# Minibinder variants against a Nocardia DUF4254 domain-containing protein

The binder covered a mostly helical surface of a DUF4254 domain-containing protein from Nocardia, where tryptophan, leucine and alanine side chains lay beside histidines and a run of acidic residues. Structures and outcomes alike were computed, and none of these binders was made or tested.

Target sequence: MGPYGATVVVGISDGRGPFLSPEVLLCAIQGHLDSDAPMARWARQLSCLYRDWITDPAAGQRIREQIGDVIAAIDAWVCGQLPRPLPGVPRGTDSVGGVIARVAEAWACANWALHDLDDAVQRHRAWDHLAEMSEGYEDLVRMVMDGLIILPKSWPGIGWPCIEATACAGPRRRGEA

Starting design, a 69-residue minibinder that met the target with two helices: GEKEKQKMKGVDRLLLAAFQLRLDLLQKDYKDFLASGNKINPEEQKQSYLERIDRAQKKIDKFKAKIAQ

Folding the sequences together gives this model.
């Protein structure tokens, strides 16, 4: 329930447990935070992956899988660090790692729109979305730490039978000659 | 250090700009809500808009103050 958390975590923030504040998270996402905290490192990795996706859409499937790996790592790390939810609270649809990834994605899009998009309306939409995600992240962290919402564990999505799909790497029937 | 402080001020300016745009959009949405004739739970929706507008304004004030330091 936290064997991977045997390492002492320095990320002590009032009422946030393993979470960074929105400002610190965005600093980590931009690569401007000088911290060895695992959450900061993962936030930077997510930002870089979304930037790479924007610059190379053809690599999108591979990058999506790498994003999923980072999400899973975050979720495994926070496991057991969250308070027990109160009875009857609502459930969210994204895991902790999924939430962090959405913030990183919003930043990557807003940054791209600032520098490369000529359409002012769409640029403003990207920046509004970043504000919305920052505010939503702050609220969600408070709710999770107060035991007022249950977030799901990560899920691989359309690749979910990958253990069974080890047969995807199986012998090819065609070309046996 | 001084580079770290400048980078944190850059984040504050980014968030200030983002919340200024959000406030403009919220105020527009509120006006559209008030003009609409078919509303579900109008008193709750009105209060929700006012709270979200107030919160966006408080974010703006916070980041303006942080940048001014």
């Amino acid at each position: 329930m936290g064997p991977y958390g045997a390492t002492v975590v320095v990320g002590i923030s009032d009422g946030r447990g393993p979470f960074l504040s929105p400002e610190v998270l965005l600093c980590a996402i931009q690569g401007h935070l000088d911290s060895d905290a695992p959450m900061a490192r993962w936030a930077r990795q997510l930002s870089c992956l979304y930037r790479d996706w924007i610059t190379d859409p053809a690599a999108g499937q591979r990058i999506r899988e790498q994003i999923g790996d980072v999400i899973a790592a975050i979720d495994a790390w926070v496991c057991g660090q969250l308070p027990r939810p109160l009875p009857g609270v609502p459930r969210g649809t994204d895991s902790v790692g999924g939430v962090i990834a959405r913030v990183a994605e919003a930043w990557a899009c807003a940054n791209w729109a600032l520098h490369d998009l000529d359409d002012a309306v769409q640029r403003h939409r990207a920046w509004d979305h970043l504000a919305e995600m920052s505010e939503g992240y702050e609220d969600l962290v408070r709710m999770v730490m107060d035991g007022l919402i249950i977030l799901p564990k990560s899920w691989p999505g359309i690749g979910w039978p990958c253990i069974e799909a080890t047969a995807c790497a199986g012998p090819r029937r065609r070309g046996e000659a | 250090g001084e580079k770290e402080k400048q980078k944190m001020k850059g984040v504050d300016r980014l968030l200030l700009a983002a919340f200024q745009l959000r406030l403009d959009l919220l105020q527009k949405d509120y006006k559209d809500f008030l003009a609409s004739g078919n509303k579900i739970n109008p008193e709750e929706q009105k209060q929700s808009y006012l709270e979200r507008i107030d919160r966006a304004q408080k974010k703006i004030d916070k980041f303006k103050a942080k940048i001014a330091q």

Each variant was built on, and compared with, the best design so far, here called the working design.

1. In silico, L14P with F19H lowered affinity for the target sharply. The binder's L14 had rested on the target's W107 and W127, and its F19 on the target's A131 and E135, but the variant could not be placed reliably. Proline probably disrupted the first helix, although the more polar histidine may have contributed.

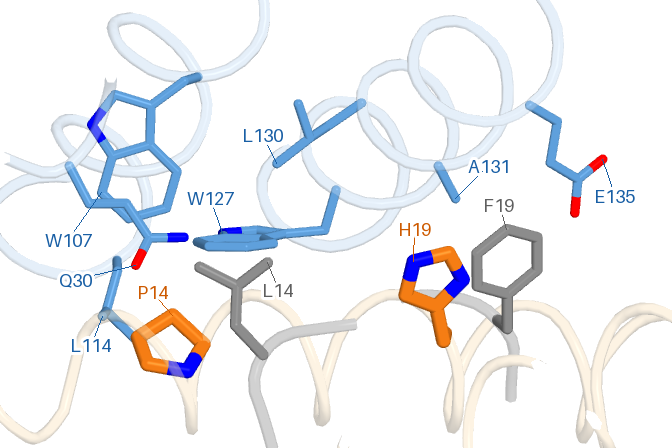
L14P and F19H near the target's W107, W127, A131 and E135, with old side chains in gray, new ones in orange and target residues in blue. The close-ups each come from a single predicted structure, whose polar contacts are dashed; the description keeps to bonds found in a majority of the models.

2. The predicted effect of L14T on binding was roughly neutral. Threonine touched the target's W107 and W127 as leucine had, suggesting that a smaller, partly polar side chain could serve against these rings. The starting design remained the working design.

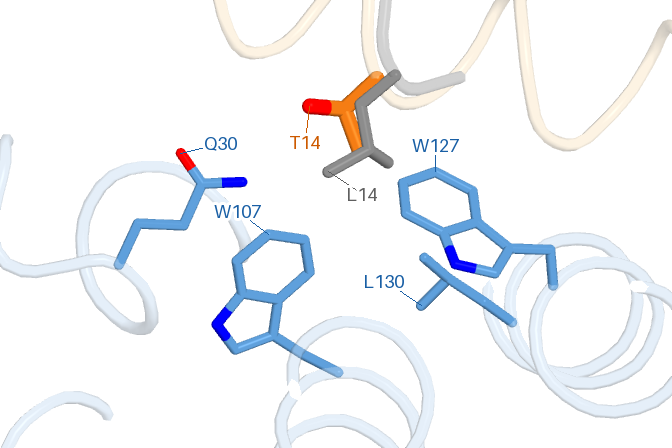
L14T beside the target's W107 and W127.

3. The modelled consequence of L21A was stronger binding. Leucine, on the first helix, had touched the target's H124, whereas alanine also met W127 and D128. The binder's D24 gained a hydrogen bond to the target's H124, and the binder's L25 settled against the same histidine. Removing bulk probably let this part of the helix sit closer, and L21A was carried forward.

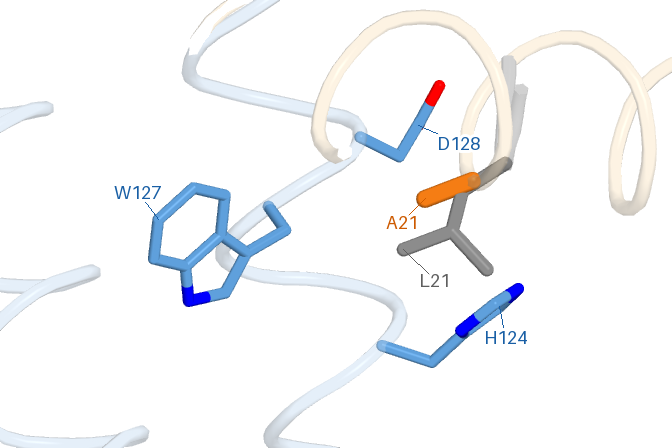
L21A with the target's H124, W127 and D128.

4. With K7L and F63R in the binder, its predicted affinity held about steady. Leucine kept lysine's contact with the target's H32 and added C27. On the second helix, the new arginine formed a salt bridge with the target's E23, but the binder's K62 lost its own bridge to that residue. Gains and losses may have cancelled, and neither substitution was kept.

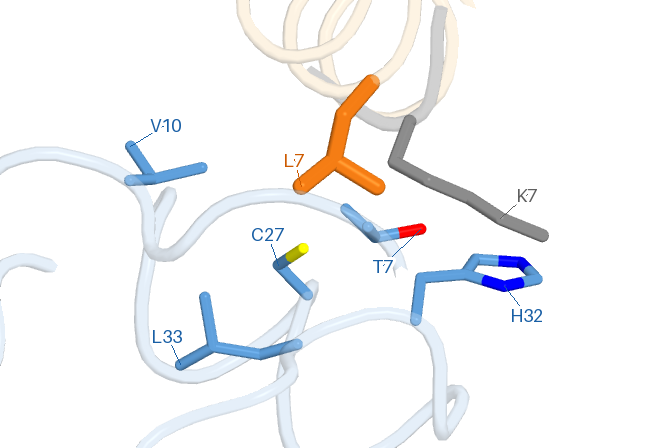
K7L near the target's C27 and H32, with the old binder laid onto the new pose.

5. The computed outcome of K7I for engagement of the target was an improvement. Isoleucine lay against the target's H32 just as lysine had, so the contacts did not explain the gain. A compact nonpolar side chain may have suited the ring better than a flexible, charged one. K7I joined the working design.

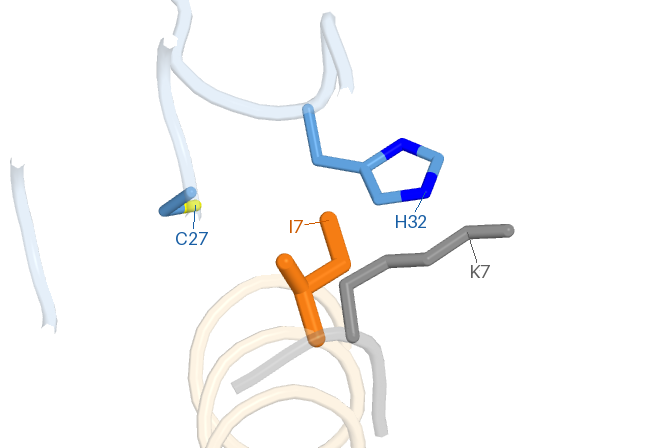
K7I beside the target's C27 and H32.

6. In silico, V11I with L14T raised affinity for the target. Isoleucine retained valine's contacts with the target's E23 and C27 and extended to L26 and Q30. In the working design, leucine had touched the target's W127 and L130, while threonine met L26, W107 and W127. The pair may have seated the first helix more snugly, and both substitutions were carried forward.

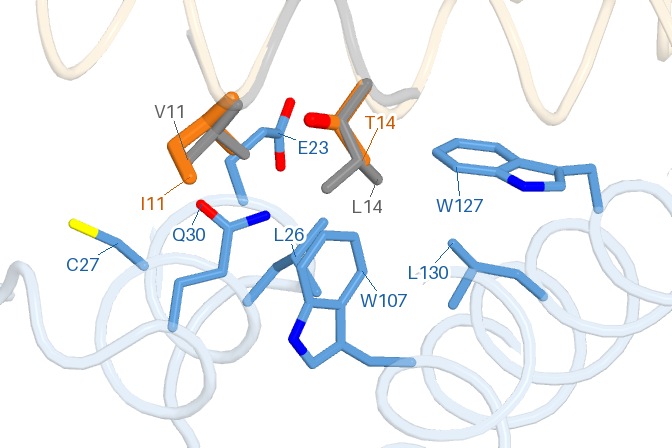
V11I and L14T among the target's E23, L26, C27, Q30, W107 and W127.

7. The predicted effect of A18T on binding was strongly detrimental. Alanine had sat against the target's L130 and A131. Threonine reached W127 as well, but farther along the helix the binder's I11 lost touch with the target's E23 and L26. A branched side chain in this tight spot probably shifted the helix, and alanine was retained.

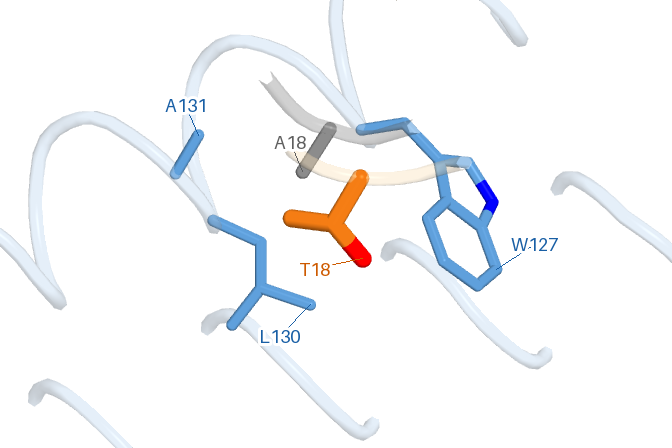
A18T against the target's W127, L130 and A131.

8. The modelled consequence of I11V was essentially unchanged binding. Valine still touched the target's E23, L26 and C27 but no longer Q30, which instead formed a hydrogen bond with the binder's T14, perhaps in compensation. Since L14T alone had also been neutral, the gain in variant 6 could not be assigned cleanly to either substitution. The working design kept I11.

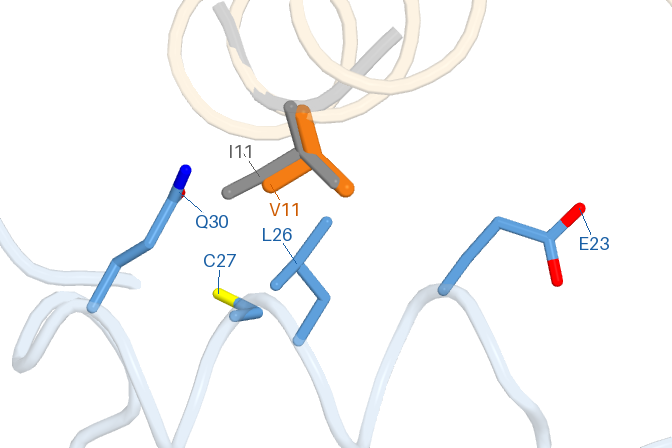
I11V with the target's E23, L26, C27 and Q30.

9. When the binder received A18W and K62H, its predicted affinity fell steeply. No reliable bound arrangement emerged. Tryptophan was probably too large for alanine's place against the target's L130 and A131, while histidine would be a poor replacement in lysine's salt bridge with the target's E23. Their shares could not be separated, and both were dropped.

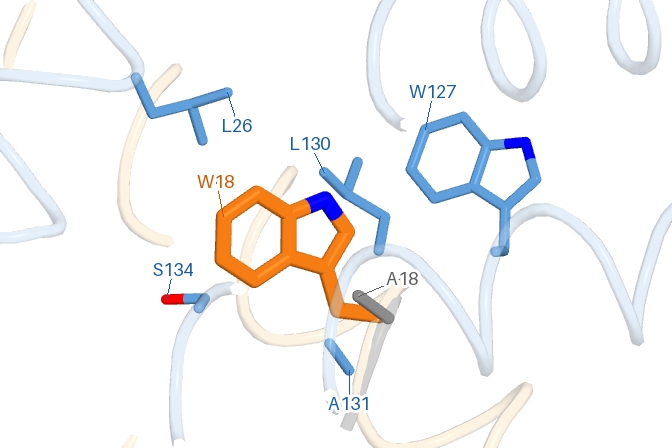
A18W near the target's W127, L130, A131 and S134.

10. The computed outcome of D12Y with F63Y for engagement of the target was a gain. Aspartate had only grazed the target's E23, and tyrosine in its place lay against that residue while removing a nearby negative charge. From the second helix, the binder's Y63 kept phenylalanine's contact with the same glutamate and added a hydrogen bond. The binder's K66 lost its salt bridge there, while its R55 gained one with the target's E138. Either tyrosine or both could have been responsible, and both were carried forward.

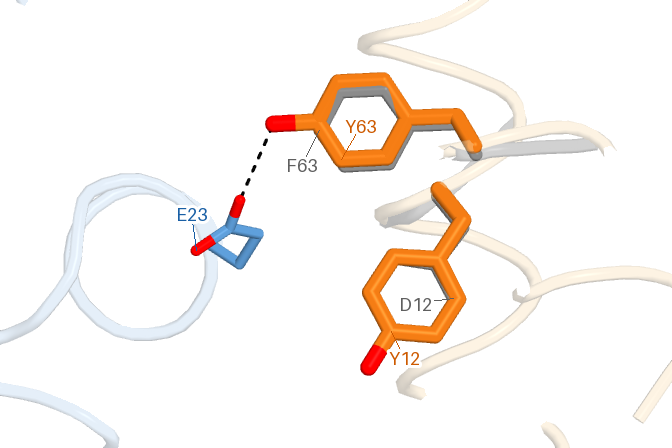
D12Y and F63Y around the target's E23.

11. In silico, I7F lowered affinity for the target. Phenylalanine preserved the contact with the target's H32 and added V8 and C27, so lost contacts did not account for the result. The rigid ring may have fitted less comfortably than isoleucine, which stayed in the working design.

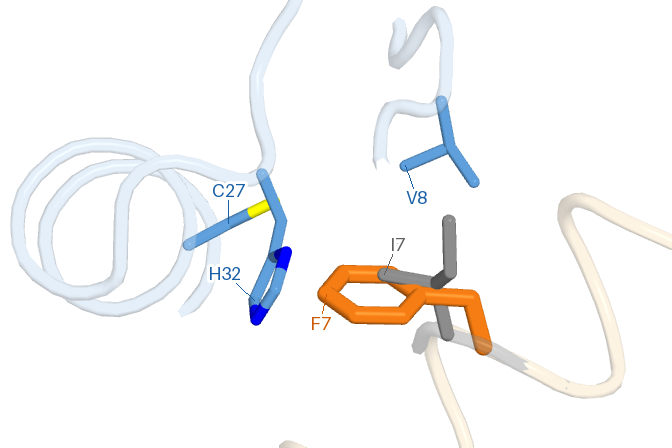
I7F among the target's V8, C27 and H32.

12. The predicted effect of F19T with Y63R on binding was severely detrimental. Threonine scarcely reached the target's A131 and E135, which phenylalanine had covered, and arginine gave up tyrosine's hydrogen bond and nearly all contact with the target's E23. Salt bridges from the binder's R55 and K62 to the target's E138 and E23, respectively, also disappeared. Both helices appeared to have loosened, and neither substitution was kept.

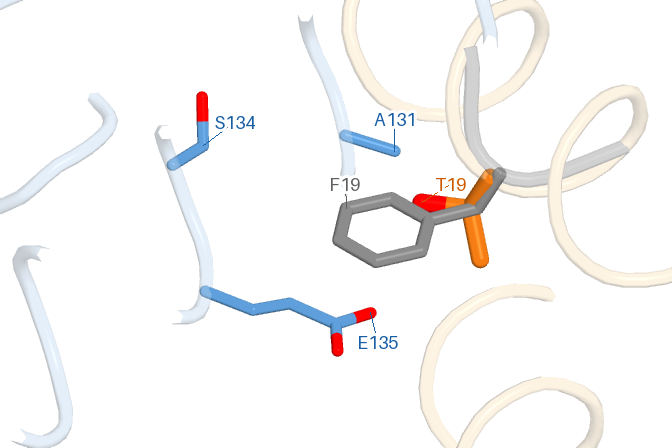
F19T beside the target's A131, S134 and E135.

13. The modelled consequence of A18M with R22E was much weaker binding. The variant had no dependable position on the target. The binder's R22 had formed salt bridges with the target's D128 and E135, which would be expected to repel glutamate. Methionine probably also crowded the target's W127, L130 and A131, where alanine had fitted. Either could explain the loss, and both were discarded.

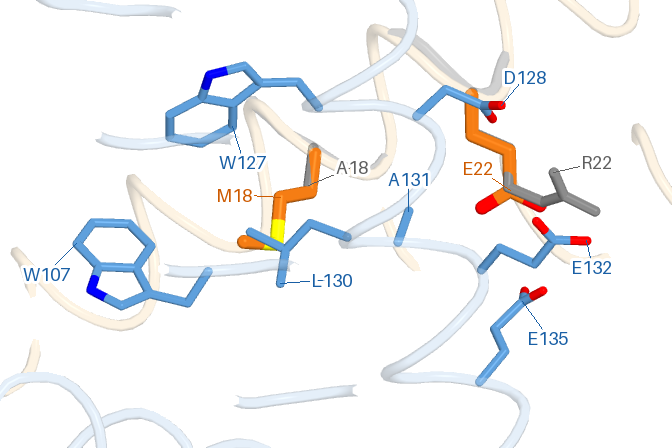
A18M and R22E near the target's W127, D128, A131 and E135, with the variant laid onto the earlier design's pose.

14. Once I11R and L25Y were introduced, the binder's predicted affinity dropped markedly. Arginine hydrogen-bonded to the target's Q30 and touched C27 and H32, but lacked isoleucine's contacts with E23 and L26. Tyrosine kept leucine's contacts with the target's H124, R125 and D128 and added a hydrogen bond to the backbone of V121. Lost nonpolar contact at binder position 11 was a plausible cause, though tyrosine's bulk could not be excluded. Neither was adopted.

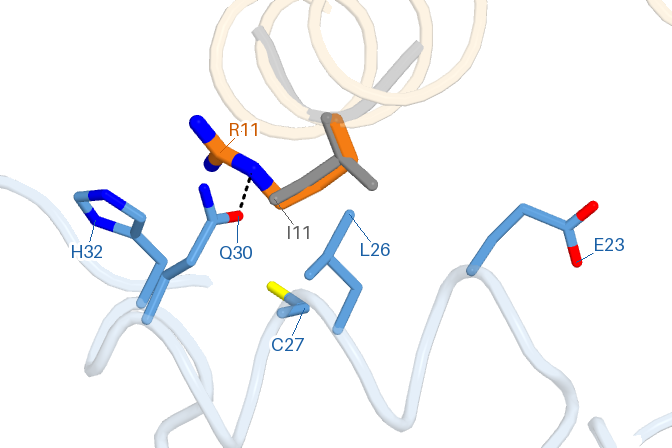
I11R with the target's E23, L26, C27, Q30 and H32.

15. The computed outcome of A17F for engagement of the target was little or no change. Alanine and phenylalanine both touched the target's W127, and the larger ring found no new partner. This first-helix position seemed to have room for bulk without benefiting from it, and alanine remained.

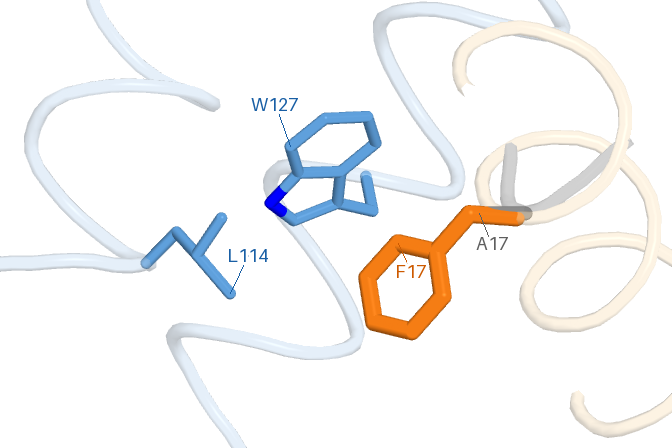
A17F near the target's L114 and W127.

The best design overall was variant 10, which carried K7I, V11I, D12Y, L14T, L21A and F63Y and was predicted to bind far better than the starting design.

Final sequence: GEKEKQIMKGIYRTLLAAFQARLDLLQKDYKDFLASGNKINPEEQKQSYLERIDRAQKKIDKYKAKIAQ

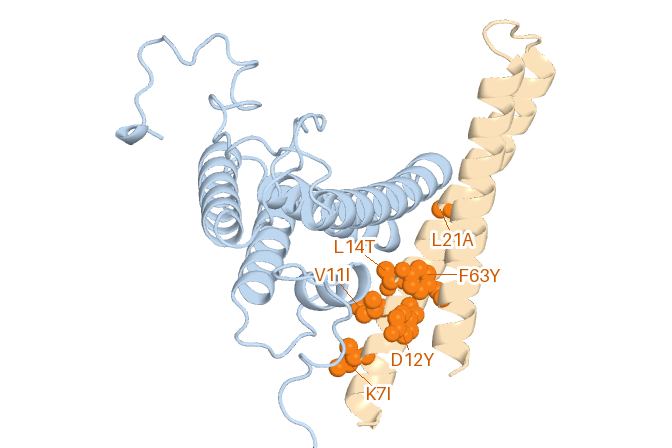
The whole final complex, with the target in pale blue, the binder in pale orange and the side chains that differ from the start as orange spheres.

The predictions favored a first helix that lay close to the target, with small side chains facing the target's stretch from H124 to A131. Alanine did better than leucine at binder position 21. At position 18, every variant with something larger than alanine fared far worse, although only threonine was tried alone. Binder positions 14 and 17, beside the target's W127, were more tolerant, the former taking leucine or threonine and the latter alanine or phenylalanine. Toward the target's C27 and H32, the models preferred branched aliphatic residues, with isoleucine at binder position 7 and isoleucine or valine at 11.

Around the target's acidic residues, the predictions favored aromatic rings alongside positive charges. The binder's Y12 and Y63, introduced together, joined its K62 at the target's E23, and its F19 covered the target's A131 and E135. The binder's R22, R55 and K59 supplied salt bridges to the patch formed by the target's D128, E135, E138 and D139, though none of those charges was varied alone. The clearest things to avoid in the binder were added bulk at 18 and phenylalanine at 7. Paired substitutions also cautioned, less directly, against proline in the first helix, arginine at 11, a polar replacement at 19 and a negative charge at 22.